Client: The target is a DUF1232 domain-containing protein: MTAKAKPADPSDVLDPKKALVPSVVKINEARVTKGFWPKIQRTAARIPFADQALAAWYAARDPQTPMAVKGMIFAGLAYFVMPVDAIPDIFAGIGYTDDAAVITALLALVGANIKRRHRDQAEDAVQRLKAK

The starting design is a 73-residue minibinder: SPMSDEEKYNFGMSWAVALAMMIEFHEKLLKEAKAEKDKDSIKFLRKILKAVKRAQKRNKKFILEVAEKIKNQ

The two are predicted to dock like this:
């Protein structure tokens, strides 16, 4: 068991600074690492801004990226990669139909934190996906 | 594989942080687009904000429902 969480006061769910708990970041990192690549390979031609999603992935994996930025990126990407089958119907209805617009919003927010090297890595990955 | 109620809660809370930050960032961009009278950006940003605010509302409902289940365990 790598993470421990307890229910917070419902008013705390609206305070974004209280939700950046290091154990939550690690859980989201594990889920994104496991699920991101298969999802992007399956949907790359259908997702506008696939290059930006990949750049965010490389930025989140970069050891020089601050933990707060990693937490934000992994939290957003975890939502993208979570399989619908593993989520109750209520939760699946929460955001699946808006994935493109929500991902667009996330990537725009993260864009100021993405370095040129991350964009280069993303471009290389897109070229490999297109080649086969 | 099924998520525990605690895992669902942690996912919801992490996503709530991301959604709140997305809203704040795009509302700042919308104010700038209005000041520059950039009609295309205003239309695009309003569409984006509508989608993110809808996701935020759904996620809040989800978090509260899961928190209630945990409390009753």
């Amino acid at each position: 068991m790598t993470a421990k969480a307890k229910p917070a006061d419902p008013s705390d769910v609206l305070d974004p600074k209280k939700a950046l708990v290091p154990s939550v970041v690690k859980i989201n990192e594990a889920r994104v690492t496991k699920g991101f690549w298969p999802k992007i390979q399956r949907t790359a031609a259908r997702i506008p801004f696939a290059d930006q999603a990949l750049a965010a992935w490389y930025a989140a994996r970069d050891p020089q990226t601050p933990m707060a930025v990693k937490g934000m990126i992994f939290a957003g990407l975890a939502y993208f990669v979570m399989p619908v089958d593993a989520i109750p119907d209520i939760f699946a209805g929460i955001g699946y139909t808006d994935d493109a617009a929500v991902i667009t919003a996330l990537l725009a927010l993260v864009g100021a934190n993405i370095k040129r090297r991350h964009r280069d890595q993303a471009e290389d990955a897109v070229q490999r996906l297109k080649a086969k | 594989s099924p998520m525990s109620d605690e895992e669902k809660y942690n996912f919801g809370m992490s996503w709530a942080v991301a959604l709140a930050m997305m809203i704040e960032f795009h509302e700042k961009l919308l104010k700038e687009a209005k000041a520059e009278k950039d009609k295309d950006s205003i239309k695009f940003l309003r569409k984006i904000l509508k989608a993110v605010k809808r996701a935020q509302k759904r996620n809040k409902k989800f978090i509260l429902e899961v928190a209630e289940k945990i409390k009753n365990q």

Where do they meet?

Consultant: The binder's two helices lie against a mostly helical, largely hydrophobic site, which includes target residues P7 to R31, M72 to I94 and A101 to L109. Every structure and every verdict on binding here comes from computation, not measurement. Each trial is compared with the parent, the best design up to that point.

Client: Binder Y9, in helix 1, rests on target P7 and hydrogen-bonds to the backbone of A8. What does Y9F do to binding?

Consultant: Predicted binding is about unchanged, so the parent stays. Without the hydroxyl, the hydrogen bond goes and F9 only grazes target A8, which suggests that bond is worth little here.

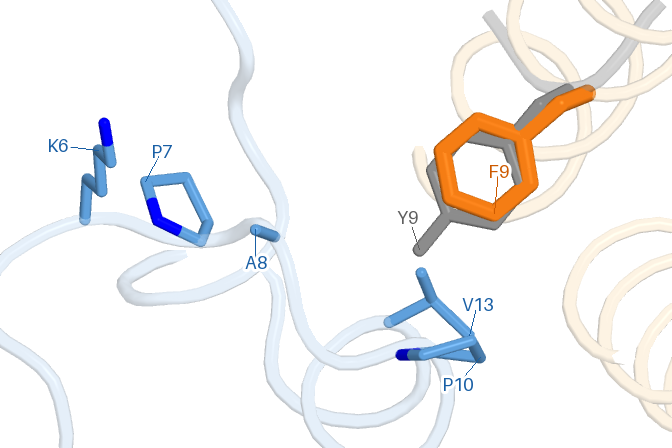
Y9F, with the old side chain in gray, the new one in orange, and target K6, P7, A8, P10 and V13 in blue. In every panel, a dashed line is a polar contact in that particular model; some don't hold up in repeat predictions, and the text doesn't count them.

Client: Binder L64, in helix 2, touches target P10. Could L64I cost some grip?

Consultant: No, the modelled grip stays much as before, and the replacement is not kept. Isoleucine also reaches target P10, so either aliphatic shape seems to serve.

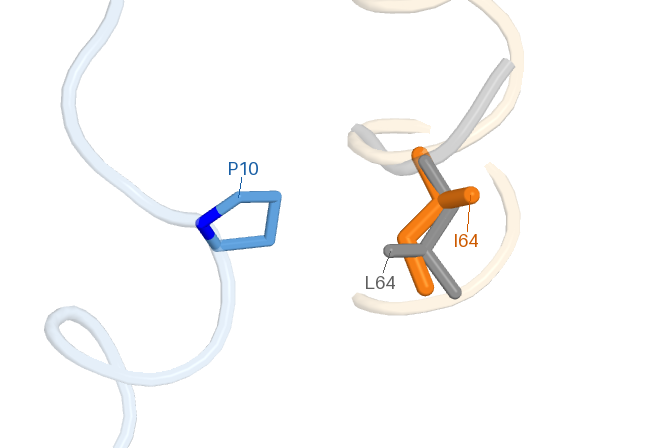
L64I beside target P10.

Client: Binder I70, in helix 2, just brushes target P7. Is binding preserved with I70L?

Consultant: Yes, essentially preserved in the prediction. Leucine sits more fully against target P7, but that contact apparently adds little, and the parent stays.

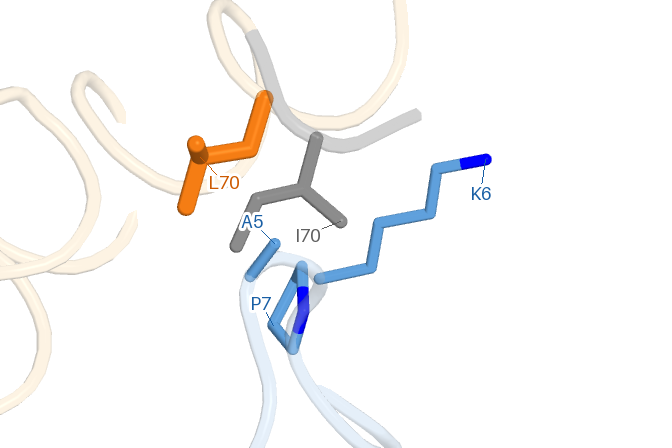
I70L with target A5, K6 and P7.

Client: Binder F25, in helix 1, lies against target A108 and L109. Does F25V cost us anything?

Consultant: Yes, a great deal of predicted binding is lost, so F25 stays. No reliable bound arrangement emerges. Valine is probably too short to cover this hydrophobic patch, and it also favors helices less.

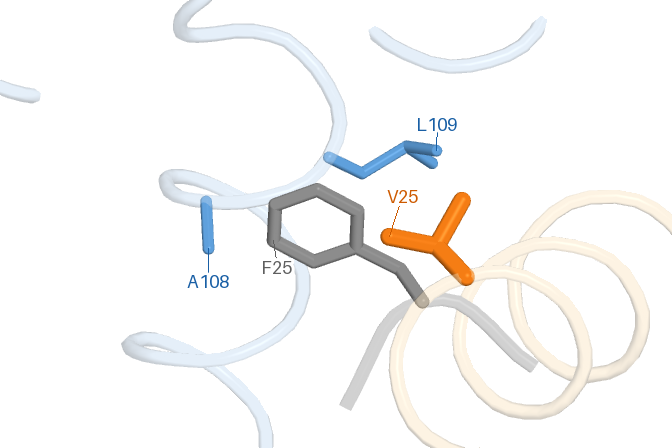
F25V with target A108 and L109.

Client: Binder A20, in helix 1, hardly reaches target P16. What consequence does A20F have?

Consultant: Virtually none for computed binding, and it is not carried forward. The ring meets target P16 and K17, but elsewhere binder F11 and I48 each lose a contact, so gains and losses may cancel.

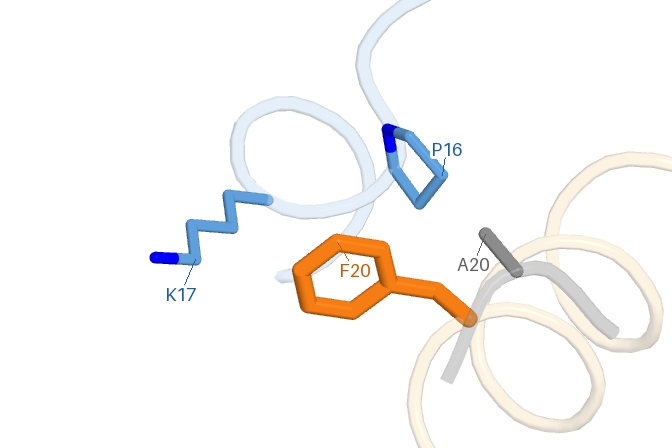
A20F with target P16 and K17.

Client: In helix 2, binder R58 hydrogen-bonds to the backbone of target G93 and I94 and leans on I94, while binder F62 touches F91 and I94. Could R58V and F62L, together with A20M near target P16, loosen the grip?

Consultant: Yes, the predicted grip loosens sharply, and the parent stays. The binder cannot be placed with confidence. Losing the arginine's hydrogen bonds and the aromatic ring is a plausible cause, but no single replacement can be blamed.

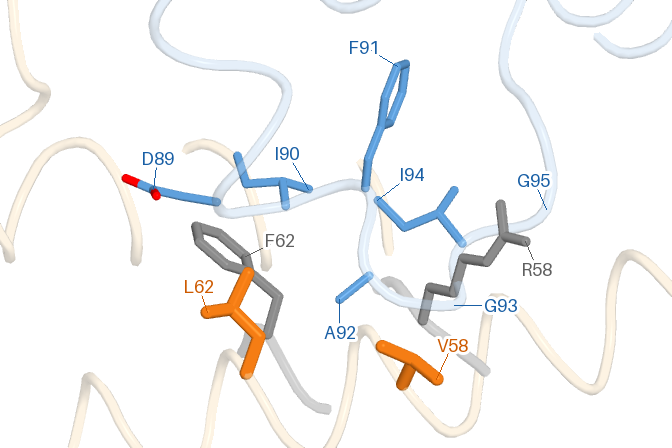
R58V and F62L with target D89 through G95.

Client: Binder A16, in helix 1, only skims target V13. Does binding survive A16L?

Consultant: It is predicted to survive and improve, making this the new parent. L16 itself still only skims V13, so its own contacts don't explain the gain. Elsewhere, binder M3 and K8 engage target D89 and binder M22 reaches target L109, perhaps reflecting a small change in seating.

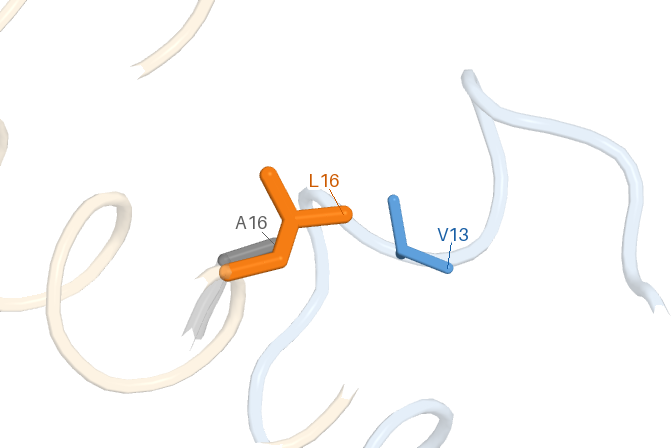
A16L beside target V13.

Client: Binder M13, in helix 1, touches target V13, while binder E36 in helix 1 and L45 in helix 2 make no lasting contact. Do M13R, E36D and L45N together cost us anything?

Consultant: No, the design gains predicted binding, and all three enter the parent. R13 hydrogen-bonds to the backbone of target D12, V13 and K18 and lies against A19. Binder L16 now meets target P16, while D36 and N45 stay off the interface. Arginine can donate hydrogen bonds to several carbonyls, which methionine cannot, so it is the likeliest contributor, though the trial doesn't isolate it.

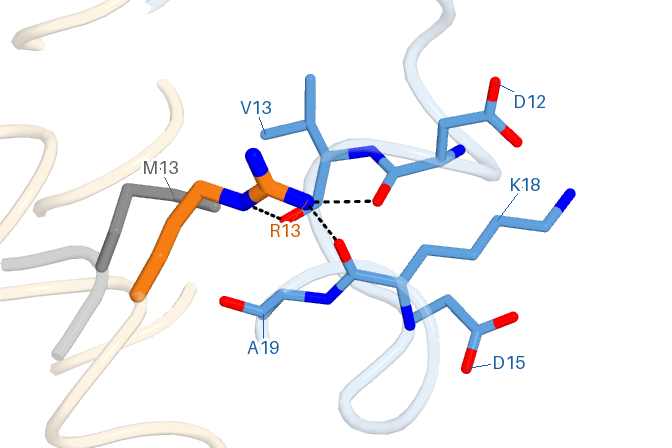
M13R with target D12, V13, D15, K18 and A19.

Client: In this parent, binder Y9 rests on target V13. What effect does Y9F have here?

Consultant: Predicted binding becomes stronger, and F9 joins the parent. It touches the same V13. The ring's partner has changed since the earlier, neutral trial, and a hydroxyl with no hydrogen bond to the target may be a burden beside valine. A replacement's value can depend on its surroundings.

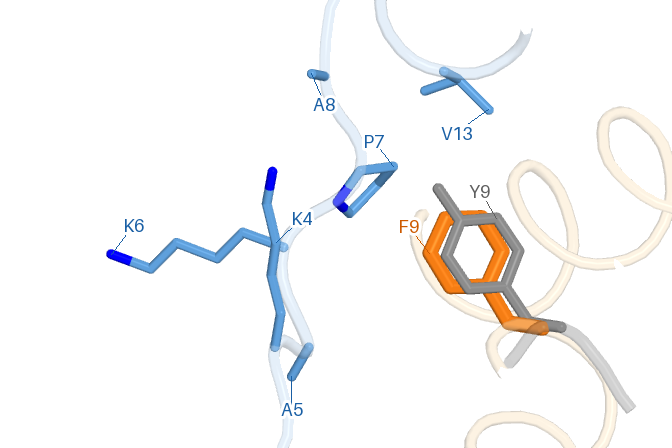
Y9F with target K4 through A8 and V13.

Client: Binder F11, in helix 1, sits among target N28, M82, P88 and F91. Could F11Y cost some grip?

Consultant: No, the computed grip is about the same, and the parent keeps F11. Tyrosine hydrogen-bonds to the backbone of target A75 and contacts A75, I90 and I94, seemingly trading one set of partners for a comparable one.

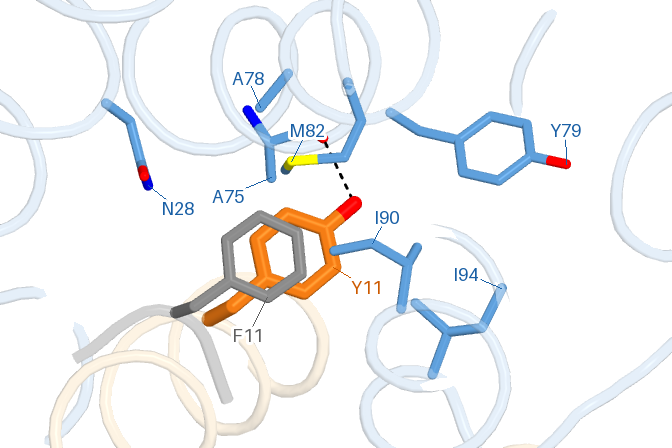
F11Y with target N28, A75, A78, Y79, M82, I90 and I94.

Client: Binder I63, in helix 2, presses on target L14. Is binding preserved with I63R?

Consultant: No, predicted binding is greatly reduced, so I63 stays. The arginine hydrogen-bonds to the backbone of target V13, but the binder shifts, and its R13 loses both its own bond to V13 and its contact with A19. Target L14 probably needs a nonpolar neighbor here.

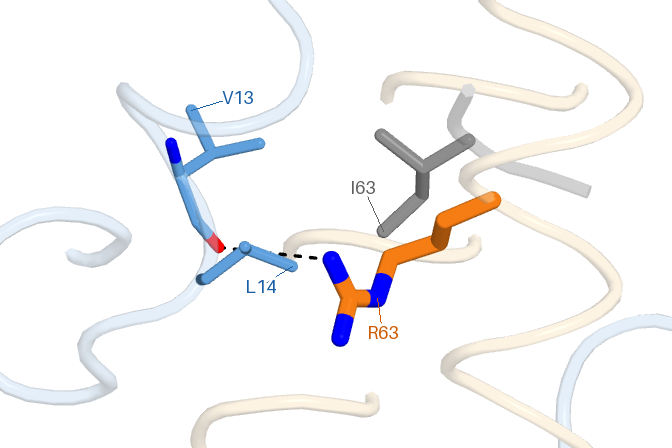
I63R with target V13 and L14.

Client: Binder V17, in helix 1, contacts target A19 and L20. Is there a cost to V17P?

Consultant: Yes, some predicted binding is lost, and the parent stays. Proline touches the same two residues, so the likelier problem is the backbone: proline lacks the amide hydrogen a helix needs and tends to bend it.

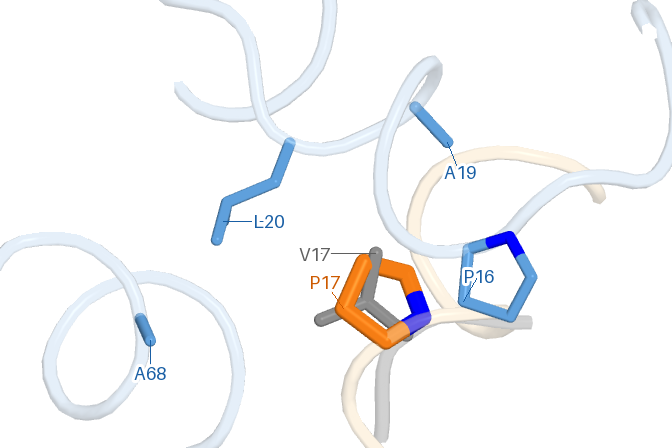
V17P with target P16, A19, L20 and A68.

Client: Binder L16 now lies against target L14 and P16. What follows from reversing it with L16A?

Consultant: Modelled binding becomes much weaker, so L16 stays. Alanine holds no steady contact, binder I63 leaves target L14, and binder R13 loses its hydrogen bond to target V13. Leucine's bulk appears to support the neighboring interactions too.

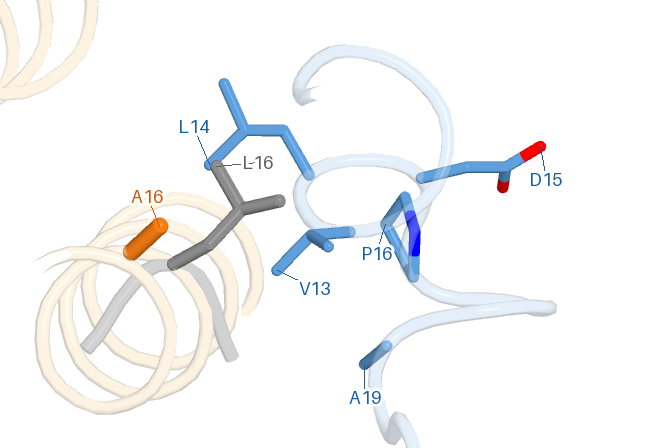
L16A with target V13, L14, D15, P16 and A19.

Client: Binder S1, in the opening loop, grazes target A86. Binder R13 bonds to the backbone of target V13 and K18 and touches V13, A19 and V24. Binder M22, in helix 1, meets target V102, A105 and L106. Could S1F, R13F and M22L together cost some grip?

Consultant: Yes, the expected grip loosens severely, with no trustworthy placement of the binder, and none is kept. Phenylalanine cannot make arginine's hydrogen bonds, which may matter, but the other two replacements could share the blame.

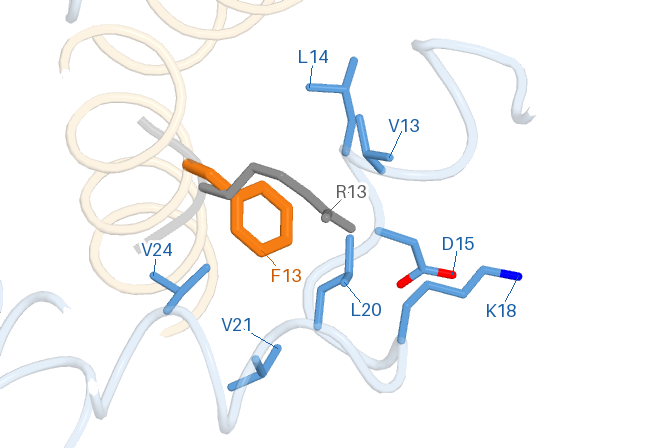
R13F with target V13, L14, D15, K18, L20, V21 and V24.

Client: Back at binder L16, against target L14 and P16, is binding preserved with L16M?

Consultant: No, it falls steeply in the prediction, and leucine stays. Methionine keeps target P16 but not L14, and binder R13 loses its bonds to target V13 and K18. Hydrophobicity alone seems insufficient; leucine's branched shape probably matters.

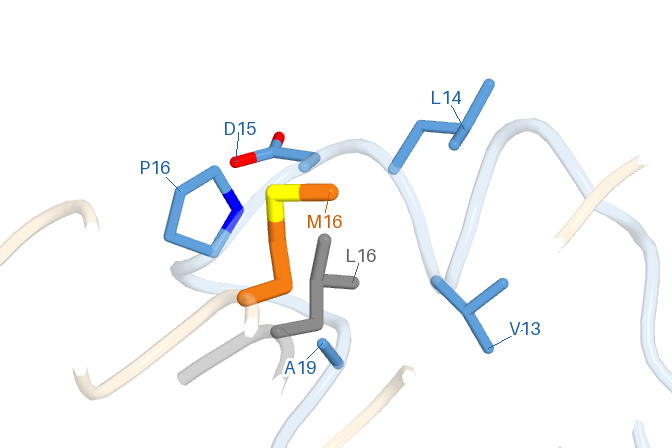
L16M with target V13, L14, D15, P16 and A19.

Client: Binder F9 rests on target V13. Does F9V cost us anything?

Consultant: Yes, the predicted loss is large, so F9 stays. Valine makes no lasting contact with the target, presumably lacking the reach that both aromatic rings have.

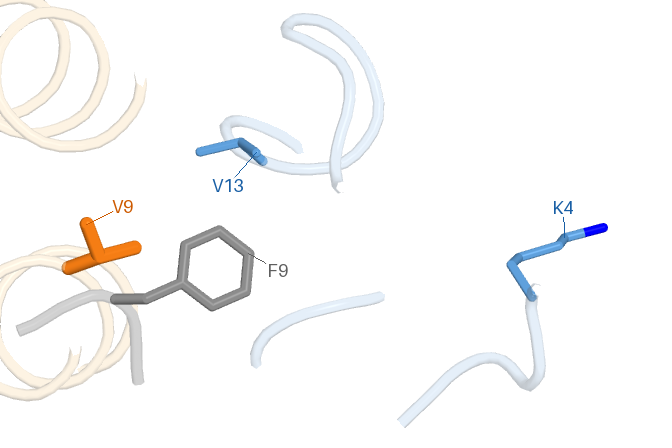
F9V with target K4 and V13.

Client: Binder F25 now covers target A108, L109 and A112. What consequence does F25V have in this parent?

Consultant: Computed binding again becomes far weaker, with no dependable bound structure, and the parent stays. The gains elsewhere apparently cannot make up for this ring.

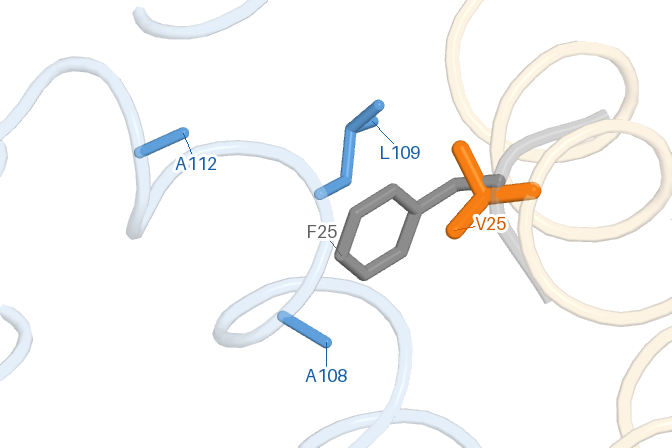
F25V with target A108, L109 and A112.

Client: Could F25L, at that same patch, cost the binder some grip?

Consultant: Yes, the predicted grip loosens greatly, and F25 stays. Leucine touches target A108 and L109 but misses A112, and binder H26 loses its hydrogen bond to the backbone of target A105. Taken with valine, this suggests the patch needs the ring's length and broad face.

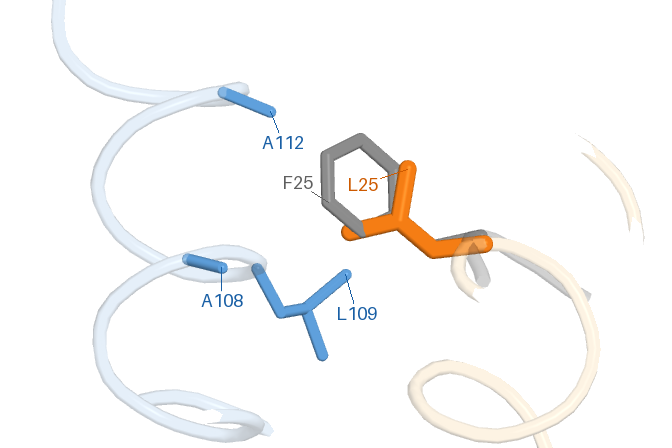
F25L with target A108, L109 and A112.

Client: Which design comes out best overall?

Consultant: The one carrying Y9F, M13R, A16L, E36D and L45N. It is predicted to bind far better than the start, with a confidently modelled interface: SPMSDEEKFNFGRSWLVALAMMIEFHEKLLKEAKADKDKDSIKFNRKILKAVKRAQKRNKKFILEVAEKIKNQ

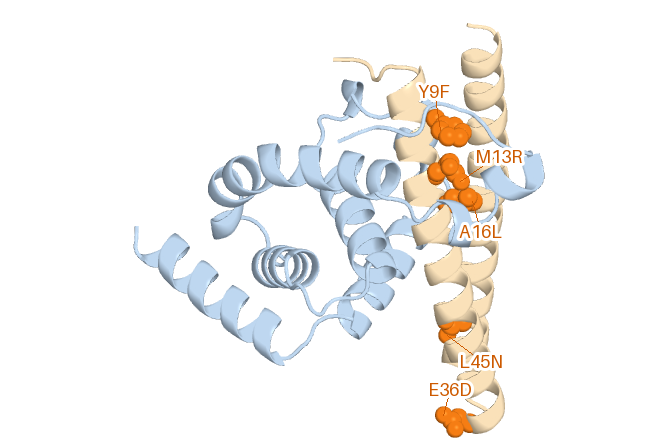
The final complex, with the target in pale blue, the binder in pale orange, and side chains that differ from the start as orange spheres.

Client: So what does this target want from a binder?

Consultant: The predictions favor well-fitted hydrophobic side chains at two patches. Around target V13, L14 and P16, they favor phenylalanine at binder position 9, leucine at 16 and isoleucine at 63. Arginine at 13 ties into the target backbone there, although it changes only alongside other replacements. At target A108, L109 and A112, they favor phenylalanine at binder position 25.

Between those patches, binder W15, M21, M22 and F62 make further nonpolar contacts in the model, though none is tested alone. There is latitude at binder position 11, which accepts phenylalanine or tyrosine, and, in the starting design, for the hydrophobic replacements tried singly at 20, 64 and 70.

The predictions argue against valine at binder position 9, smaller aliphatic residues at 25, alanine or methionine at 16, arginine at 63 and proline at 17. They also counsel caution in changing binder R58 and F62 together.